How can a small helical protein cover a surface where bulky, water-avoiding side chains lie among charged ones? The Immunity protein 63 domain-containing protein from Micrococcales poses this problem across several loops and helices: a binder has to bury nonpolar surface without stranding charges away from water or a partner.

Target sequence: MAESARLAEVARRVDECVAMLHAQSGLRPWHVTDTECLDAGFPYYREEHGRLFYRVQEKGRTLREDVVDDVEELVHLVMVDLVSEVAGAYELAHRRKGEDTRRQWFHLTEAWLTAMDPRWGALERERQALILRAYPFSS

Starting minibinder, 66 residues with two helices: LEEIIDKLVEIIVNLHKIIIAFSDYMKRTGDESEKSKKTLLFLQKLYKDLVEIDRILEFINMKLNQ

A model of the two together, with the target as the first chain:
């Protein structure tokens, strides 16, 4: 499928953010979200009929589909998931005995998203607050 | 339960290293065969599933320690 100007800009912005993430974490996602549907629970994005979509598909089933308003929002959705994945991998490799594993995971996710866009960091803080209200850190 | 989680984390970390090494090897050699691509995808899916299991076990461990 030929890539549109908007999809090319998404790819460019995602590559910039991944480079920032790698510089800060020493880690890189081994699969940077693109337009390829792997049908294995990994997200991909598309432009169809002038609209942008963020999808997750597994074994022929659509598990998630967001209609996305513009390039900025699509880059945001892509980077939230990639940053969370890399922060999780970082925590697994640097696990602190006796500490709730979500402490490092949540902190790094918010910090790295904030570095990319303060609005993304603020949204992540709100998401985490809802989770922590229900399931506070255990230690 | 802590001992089980520790072994799972070791497996996940080692699998991560294997995925990186296999991906790098495919890139260096120009291997675009379907067999290698399917193998890489299988490993990545396995990693994803194991991470999910770690998250579930961490939640259970958290509940047991309340």

All structures and outcomes here are computed rather than measured, so read every effect on binding as a prediction. Replacements are always in the binder, and each mutant is made from and compared with the working design, the best so far.

## Positions 9 and 55

What happens with aspartate in place of Val9 and alanine in place of Arg55?

Result: The mutant ranks far lower, and the starting sequence remains the working design. In helix 1, Asp9 still touches target Leu92 and adds a salt bridge to target Arg95. In helix 2, Ala55 keeps contact with target Trp105, while binder Met62 loses target Tyr135. A charge against leucine or a smaller cover for tryptophan could each be costly.

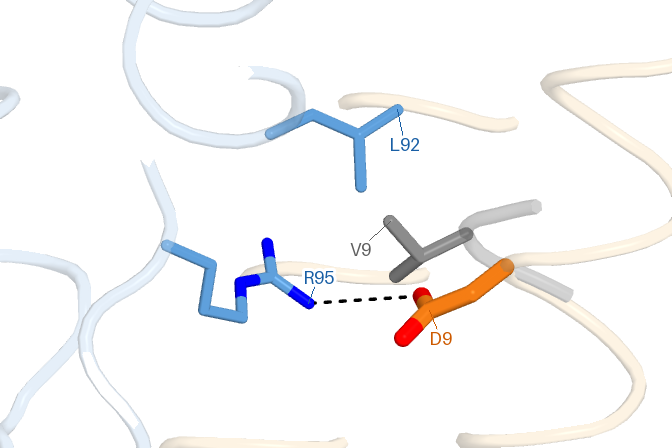
Aspartate in place of Val9 near target Leu92 and Arg95, with the old side chain gray, the new one orange and target residues blue. Here and below, any dashes link polar atoms that lie close in one sampled model; the text counts only contacts that most of the models share.

## Position 47

How does glutamate in place of Tyr47 fare?

Result: It ranks lower. Tyrosine on helix 2 rests against target Trp30, whereas glutamate finds no lasting partner. Binder His16 and Ile19 also lose Trp30, suggesting that the tyrosine helps hold a cluster around this loop residue.

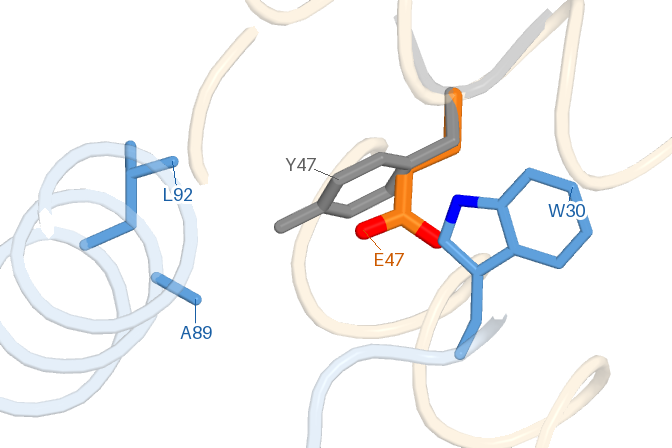
Glutamate in place of Tyr47, with target Trp30, Ala89 and Leu92.

## Positions 13 and 48

What follows from alanine in place of Val13 and histidine in place of Lys48?

Result: The pair ranks lower. Alanine loses valine's faint contact with target Leu92 and Ala93. His48 keeps target Phe42, gives up target Gly41 and hydrogen-bonds to target Glu85. Further contacts appear elsewhere, including binder Val51 against target Leu92, so the contacts do not readily explain the decline.

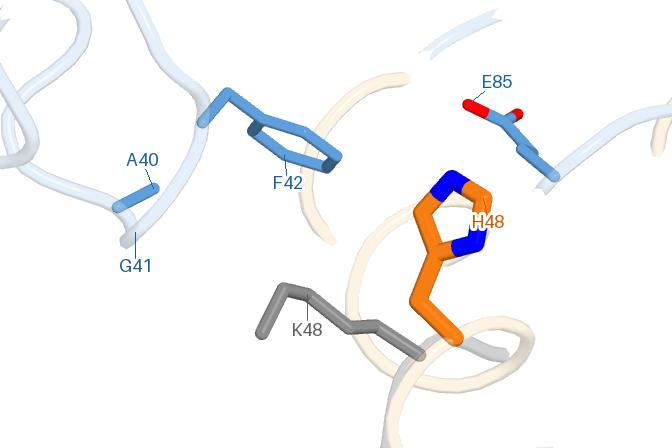
Histidine in place of Lys48, with target Ala40, Gly41, Phe42 and Glu85.

## Position 58

What does histidine in place of the binder's Glu58 do?

Result: This mutant ranks lower. Glutamate forms a salt bridge with target Arg95 and touches target Thr101. Histidine stays against that threonine and hydrogen-bonds to its backbone, but the bridge disappears, as does the contact of binder Met62 with target Tyr135. A mostly neutral ring seems a poor substitute for a negative charge here.

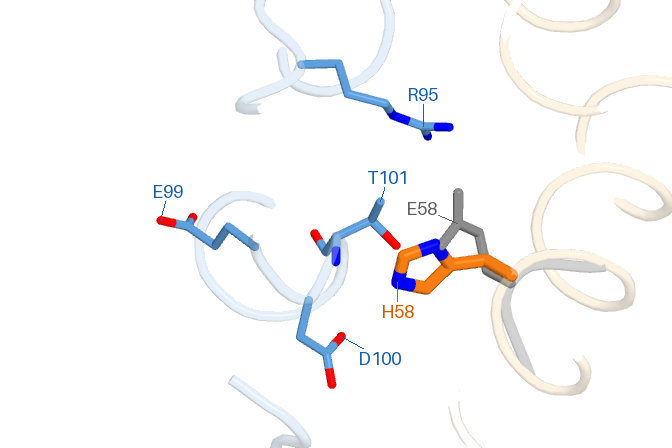
Histidine in place of binder Glu58, with target Arg95, Glu99, Asp100 and Thr101.

## Positions 12 and 41

How does the design respond to leucine in place of Ile12 and phenylalanine in place of Leu41?

Result: It ranks far lower. Position 12 still meets target Leu92, and Phe41 adds target Ala40 to leucine's partners, target Leu38 and Phe42. No lost contact accounts for the drop; side-chain shape may matter at either position.

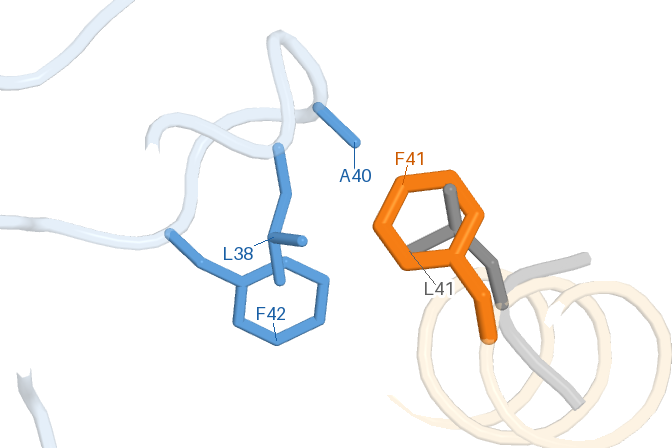
Phenylalanine in place of Leu41, with target Leu38, Ala40 and Phe42.

## Position 58 again

What about arginine in place of the binder's Glu58?

Result: The charge reversal ranks lower. Arginine lies against target Arg95 and Thr101, putting like charges together where there was a salt bridge. Both this and the histidine mutant remove that bridge, which points to a preference for an acidic side chain.

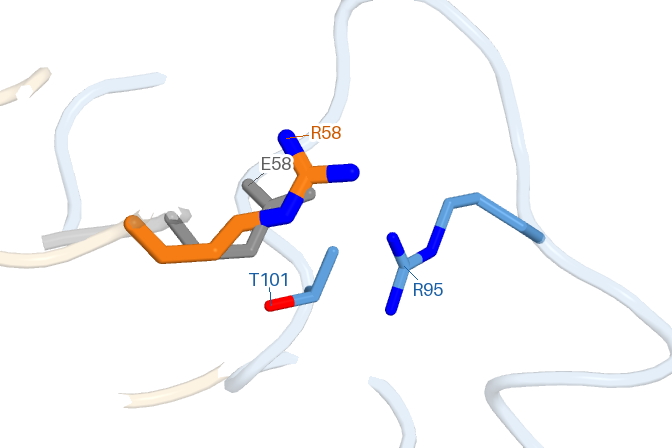
Arginine in place of binder Glu58, with target Arg95 and Thr101.

## Positions 47 and 55

What comes of phenylalanine in place of both Tyr47 and Arg55?

Result: Together they rank far lower. Phe55 retains contact with target Trp105, but Phe47 no longer holds target Trp30, and neither do binder His16 and Ile19. Binder Met62 also loses target Tyr135. The resemblance to the Glu47 mutant hints that tyrosine's hydroxyl matters along with its ring, though position 55 may share the blame.

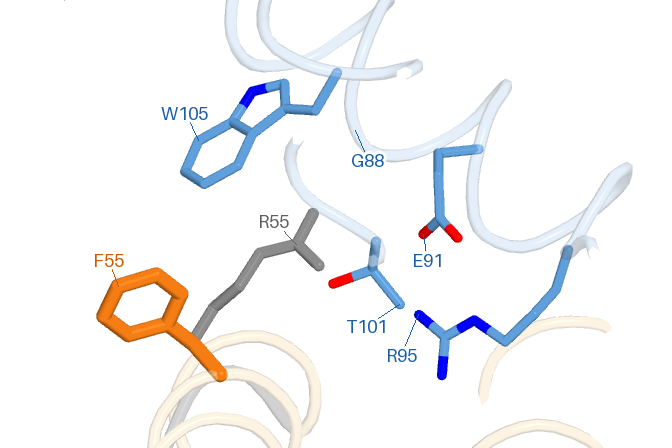
Phenylalanine in place of Arg55, with target Gly88, Glu91, Arg95, Thr101 and Trp105.

## Position 45

Where does arginine in place of Lys45 leave the design?

Result: Its rank is essentially unchanged, and lysine stays. The salt bridge to the target's Glu58, on a strand, gives way to a hydrogen bond with the backbone of target Ala40. The two interactions may be of similar value.

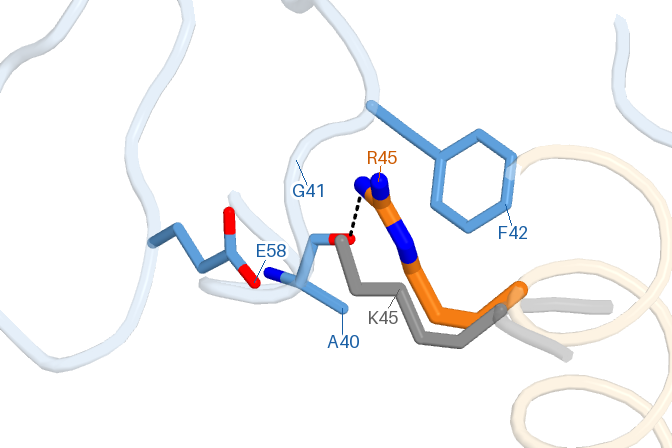
Arginine in place of Lys45, with target Ala40, Gly41, Phe42 and Glu58.

## Positions 9 and 12

What is the effect of isoleucine in place of Val9 and valine in place of Ile12?

Result: The exchange ranks far lower. Both original side chains sit against target Leu92. Afterward, the longer Ile9 meets target Arg95 instead, and the shorter Val12 only grazes the leucine. Overall composition is identical, so the placement of nonpolar bulk probably matters.

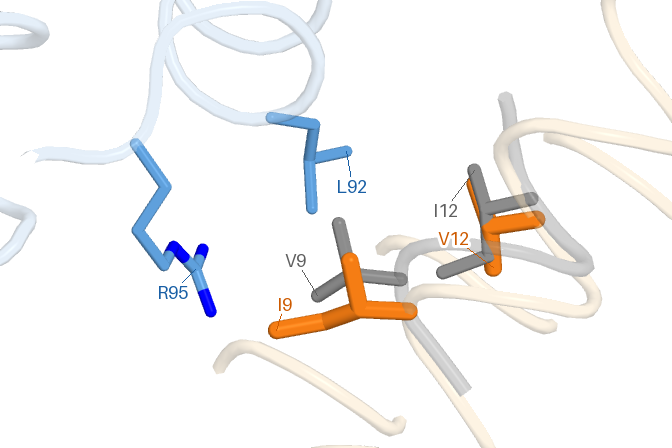
Isoleucine in place of Val9 and valine in place of Ile12, with target Leu92 and Arg95.

## Positions 38 and 65

What happens with glutamate in place of Lys38 and lysine in place of Asn65?

Result: The mutant ranks about level and is not kept. Neither helix 2 position engages the target steadily, before or after, which may explain the tolerance. Binder Met62 loses target Tyr135 without evident cost.

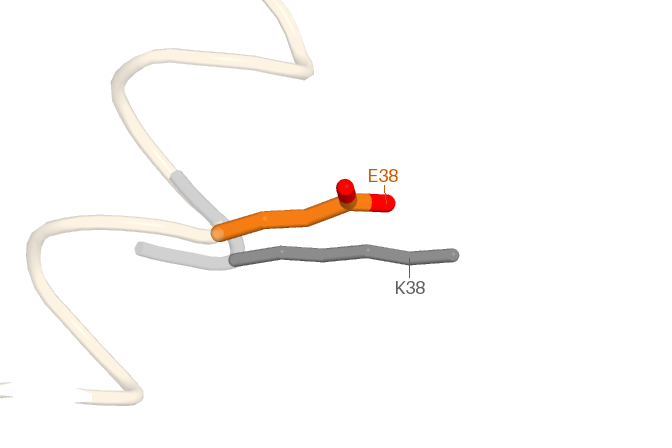
Glutamate in place of Lys38, with no target residue near enough to draw.

## Position 44

How does arginine in place of Gln44 fare?

Result: It ranks higher and becomes the working design. Glutamine on helix 2 touches target Trp30, while arginine extends across target Trp30, His31 and Phe42. Its long chain and flat guanidinium group suit aromatic surfaces, and probably help it span these loop residues.

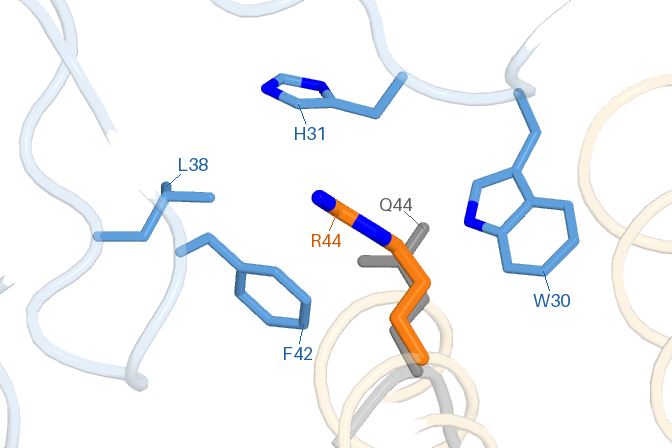
Arginine in place of Gln44, with target Trp30, His31, Leu38 and Phe42.

## Positions 41 and 45

With Arg44 carried forward, what do asparagine in place of Leu41 and leucine in place of Lys45 do?

Result: The mutant ranks far lower. Leu41 nestles against target Leu38, Ala40 and Phe42, which asparagine merely brushes. Leu45 keeps target Ala40 and Phe42 but cannot form lysine's bridge to target Glu58. Among other shifts, binder Phe59 loses target Tyr135. A polar amide facing a nonpolar patch is a plausible cause, although it is not tested alone.

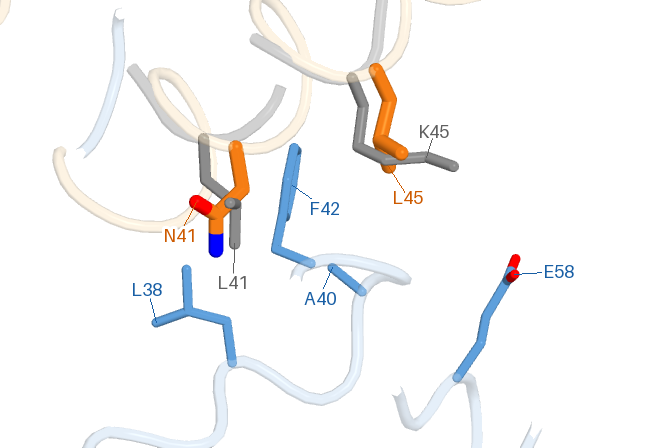
Asparagine in place of Leu41 and leucine in place of Lys45, with target Leu38, Ala40, Phe42 and Glu58.

## Positions 45 and 47

What follows from glutamine in place of Lys45 and histidine in place of Tyr47?

Result: This combination ranks lower. Gln45 trades the bridge to target Glu58 for a hydrogen bond to the backbone of target Ala40, and His47 lets go of target Trp30. Because Arg45 makes a similar trade without penalty, suspicion falls more on the missing tyrosine.

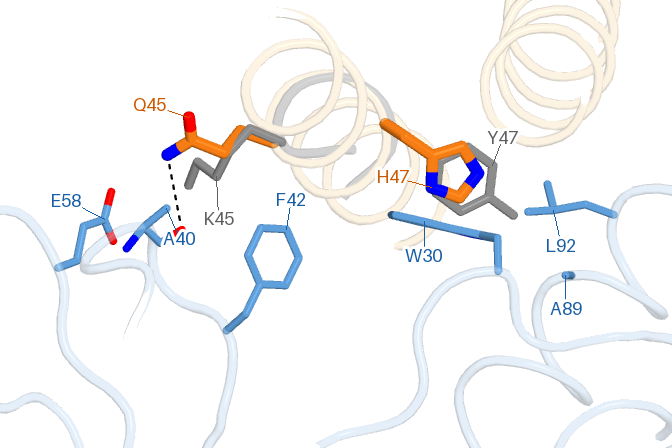
Glutamine in place of Lys45 and histidine in place of Tyr47, with target Trp30, Ala40, Phe42, Glu58, Ala89 and Leu92.

## Positions 44 and 48

What about tyrosine in place of both Arg44 and Lys48?

Result: The design ranks lower. Tyr44 keeps target Trp30 but loses target His31 and Phe42. Tyr48 retains target Phe42, reaches target Trp30 and hydrogen-bonds to target Glu85. Binder Leu41 gains contact with that tryptophan while binder His16, Ile19 and Tyr47 lose it, so the new rings may disrupt the existing cluster.

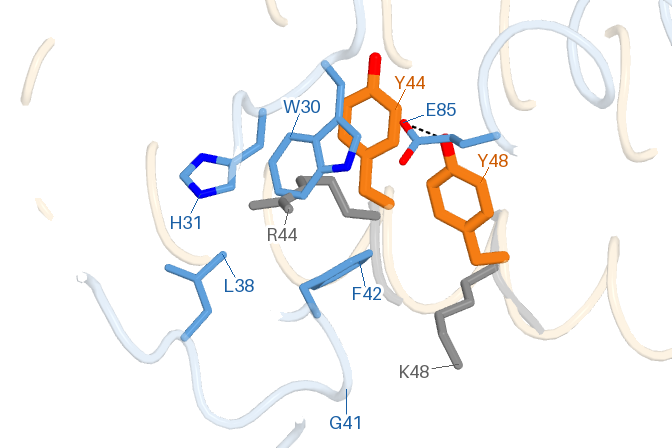
Tyrosine in place of both Arg44 and Lys48, with target Trp30, His31, Leu38, Gly41, Phe42 and Glu85.

## Positions 45 and 54

How does the design respond to proline in place of Lys45 and methionine in place of Asp54?

Result: It ranks far lower. Pro45 touches target Phe42 and Met54 meets target Leu92, but their predecessors' bridges to target Glu58 and Arg95 are gone. Elsewhere, binder Asp6 loses target Lys97 and binder Ile12 loses target Leu92. Proline lacks a backbone amide hydrogen and may distort helix 2, compounding the loss of charge pairs.

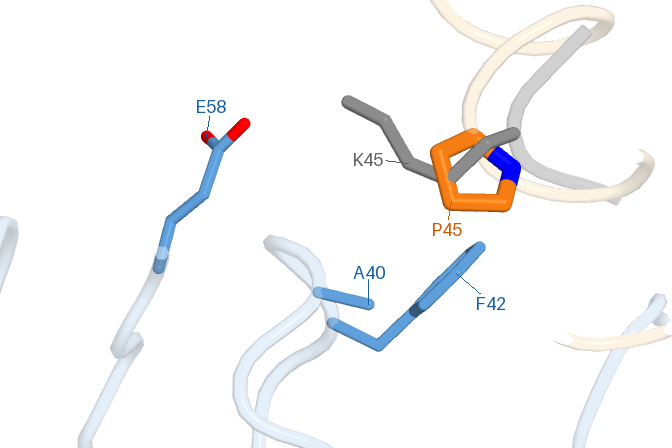
Proline in place of Lys45, with target Ala40, Phe42 and Glu58.

## Positions 20 and 62

What comes of glutamate in place of Ile20 and tryptophan in place of Met62?

Result: The pair ranks higher, and both join the working design. On helix 1, Ile20 has no stable target partner, whereas glutamate lies against target Trp30 and hydrogen-bonds to it. Near the end of helix 2, methionine touches target Ser138; the broader tryptophan covers target Tyr135, Pro136 and Ser138 and hydrogen-bonds to the proline's backbone. These gains appear to outweigh some lost packing elsewhere, but either replacement, or both, could be responsible.

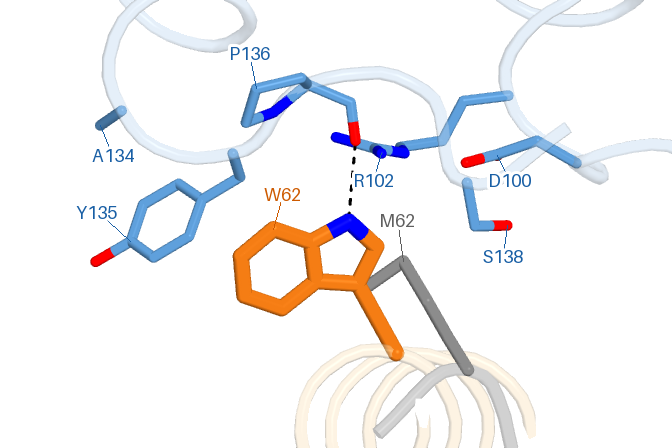
Tryptophan in place of Met62, with target Asp100, Arg102, Ala134, Tyr135, Pro136 and Ser138.

## Position 41

What is the effect of isoleucine in place of Leu41?

Result: The rank hardly moves, so leucine stays. Isoleucine keeps target Leu38 but loses target Phe42, which binder Lys45 picks up, perhaps in compensation. Binder Glu20 and Lys48 lose packing against target Trp30 and Gly41, respectively, without apparent penalty.

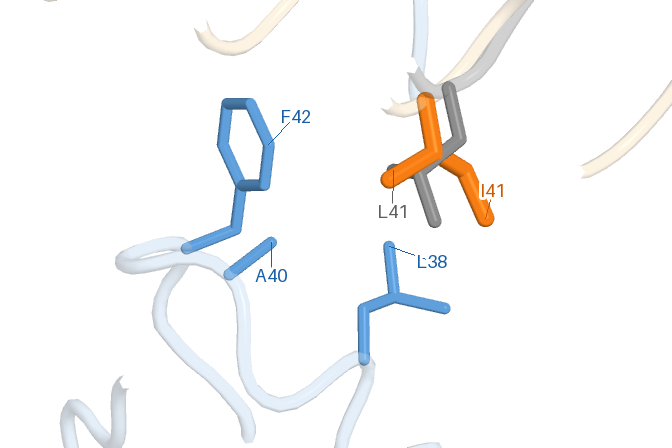
Isoleucine in place of Leu41, with target Leu38, Ala40 and Phe42.

## What does this target want from a binder?

The best design overall carries glutamate in place of Ile20, arginine in place of Gln44 and tryptophan in place of Met62. It ranks far higher than the start, and its interface is predicted with confidence.

Final sequence: LEEIIDKLVEIIVNLHKIIEAFSDYMKRTGDESEKSKKTLLFLRKLYKDLVEIDRILEFINWKLNQ

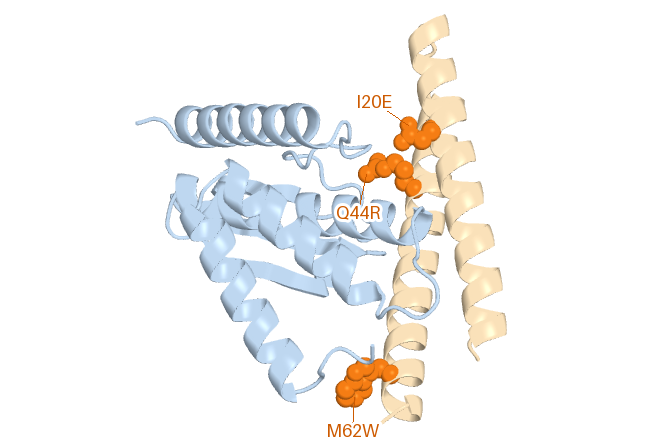
The whole final complex, with the target pale blue, the binder pale orange and side chains that differ from the start as orange spheres.

The predictions favor surrounding target Trp30 with binder His16, Ile19, Glu20 and Tyr47, while a long, flat-ended Arg44 reaches target His31 and Phe42. They favor closely fitted aliphatic side chains on the nonpolar patches: Val9 and Ile12 against target Leu92, and leucine or isoleucine at 41 against target Leu38. Farther along helix 2, the preferred design pairs acidic Asp54 and Glu58 with target Arg95, lays Arg55 on target Trp105, and sets aromatic Phe59 and Trp62 against target Tyr135. Position 45 accepts lysine or arginine, and Lys48 meets target Gly41 and Phe42.

The predictions argue most directly against removing the acid at binder position 58 or putting one at 47. Paired replacements also suggest avoiding other substitutes for Tyr47, reshaped side chains at 9 and 12, polar or aromatic residues at 41, extra rings at 44 and 48, loss of Arg55, and proline within helix 2. An added hydrogen bond or salt bridge does not by itself promise stronger predicted binding, since several mutants gain one and still rank lower.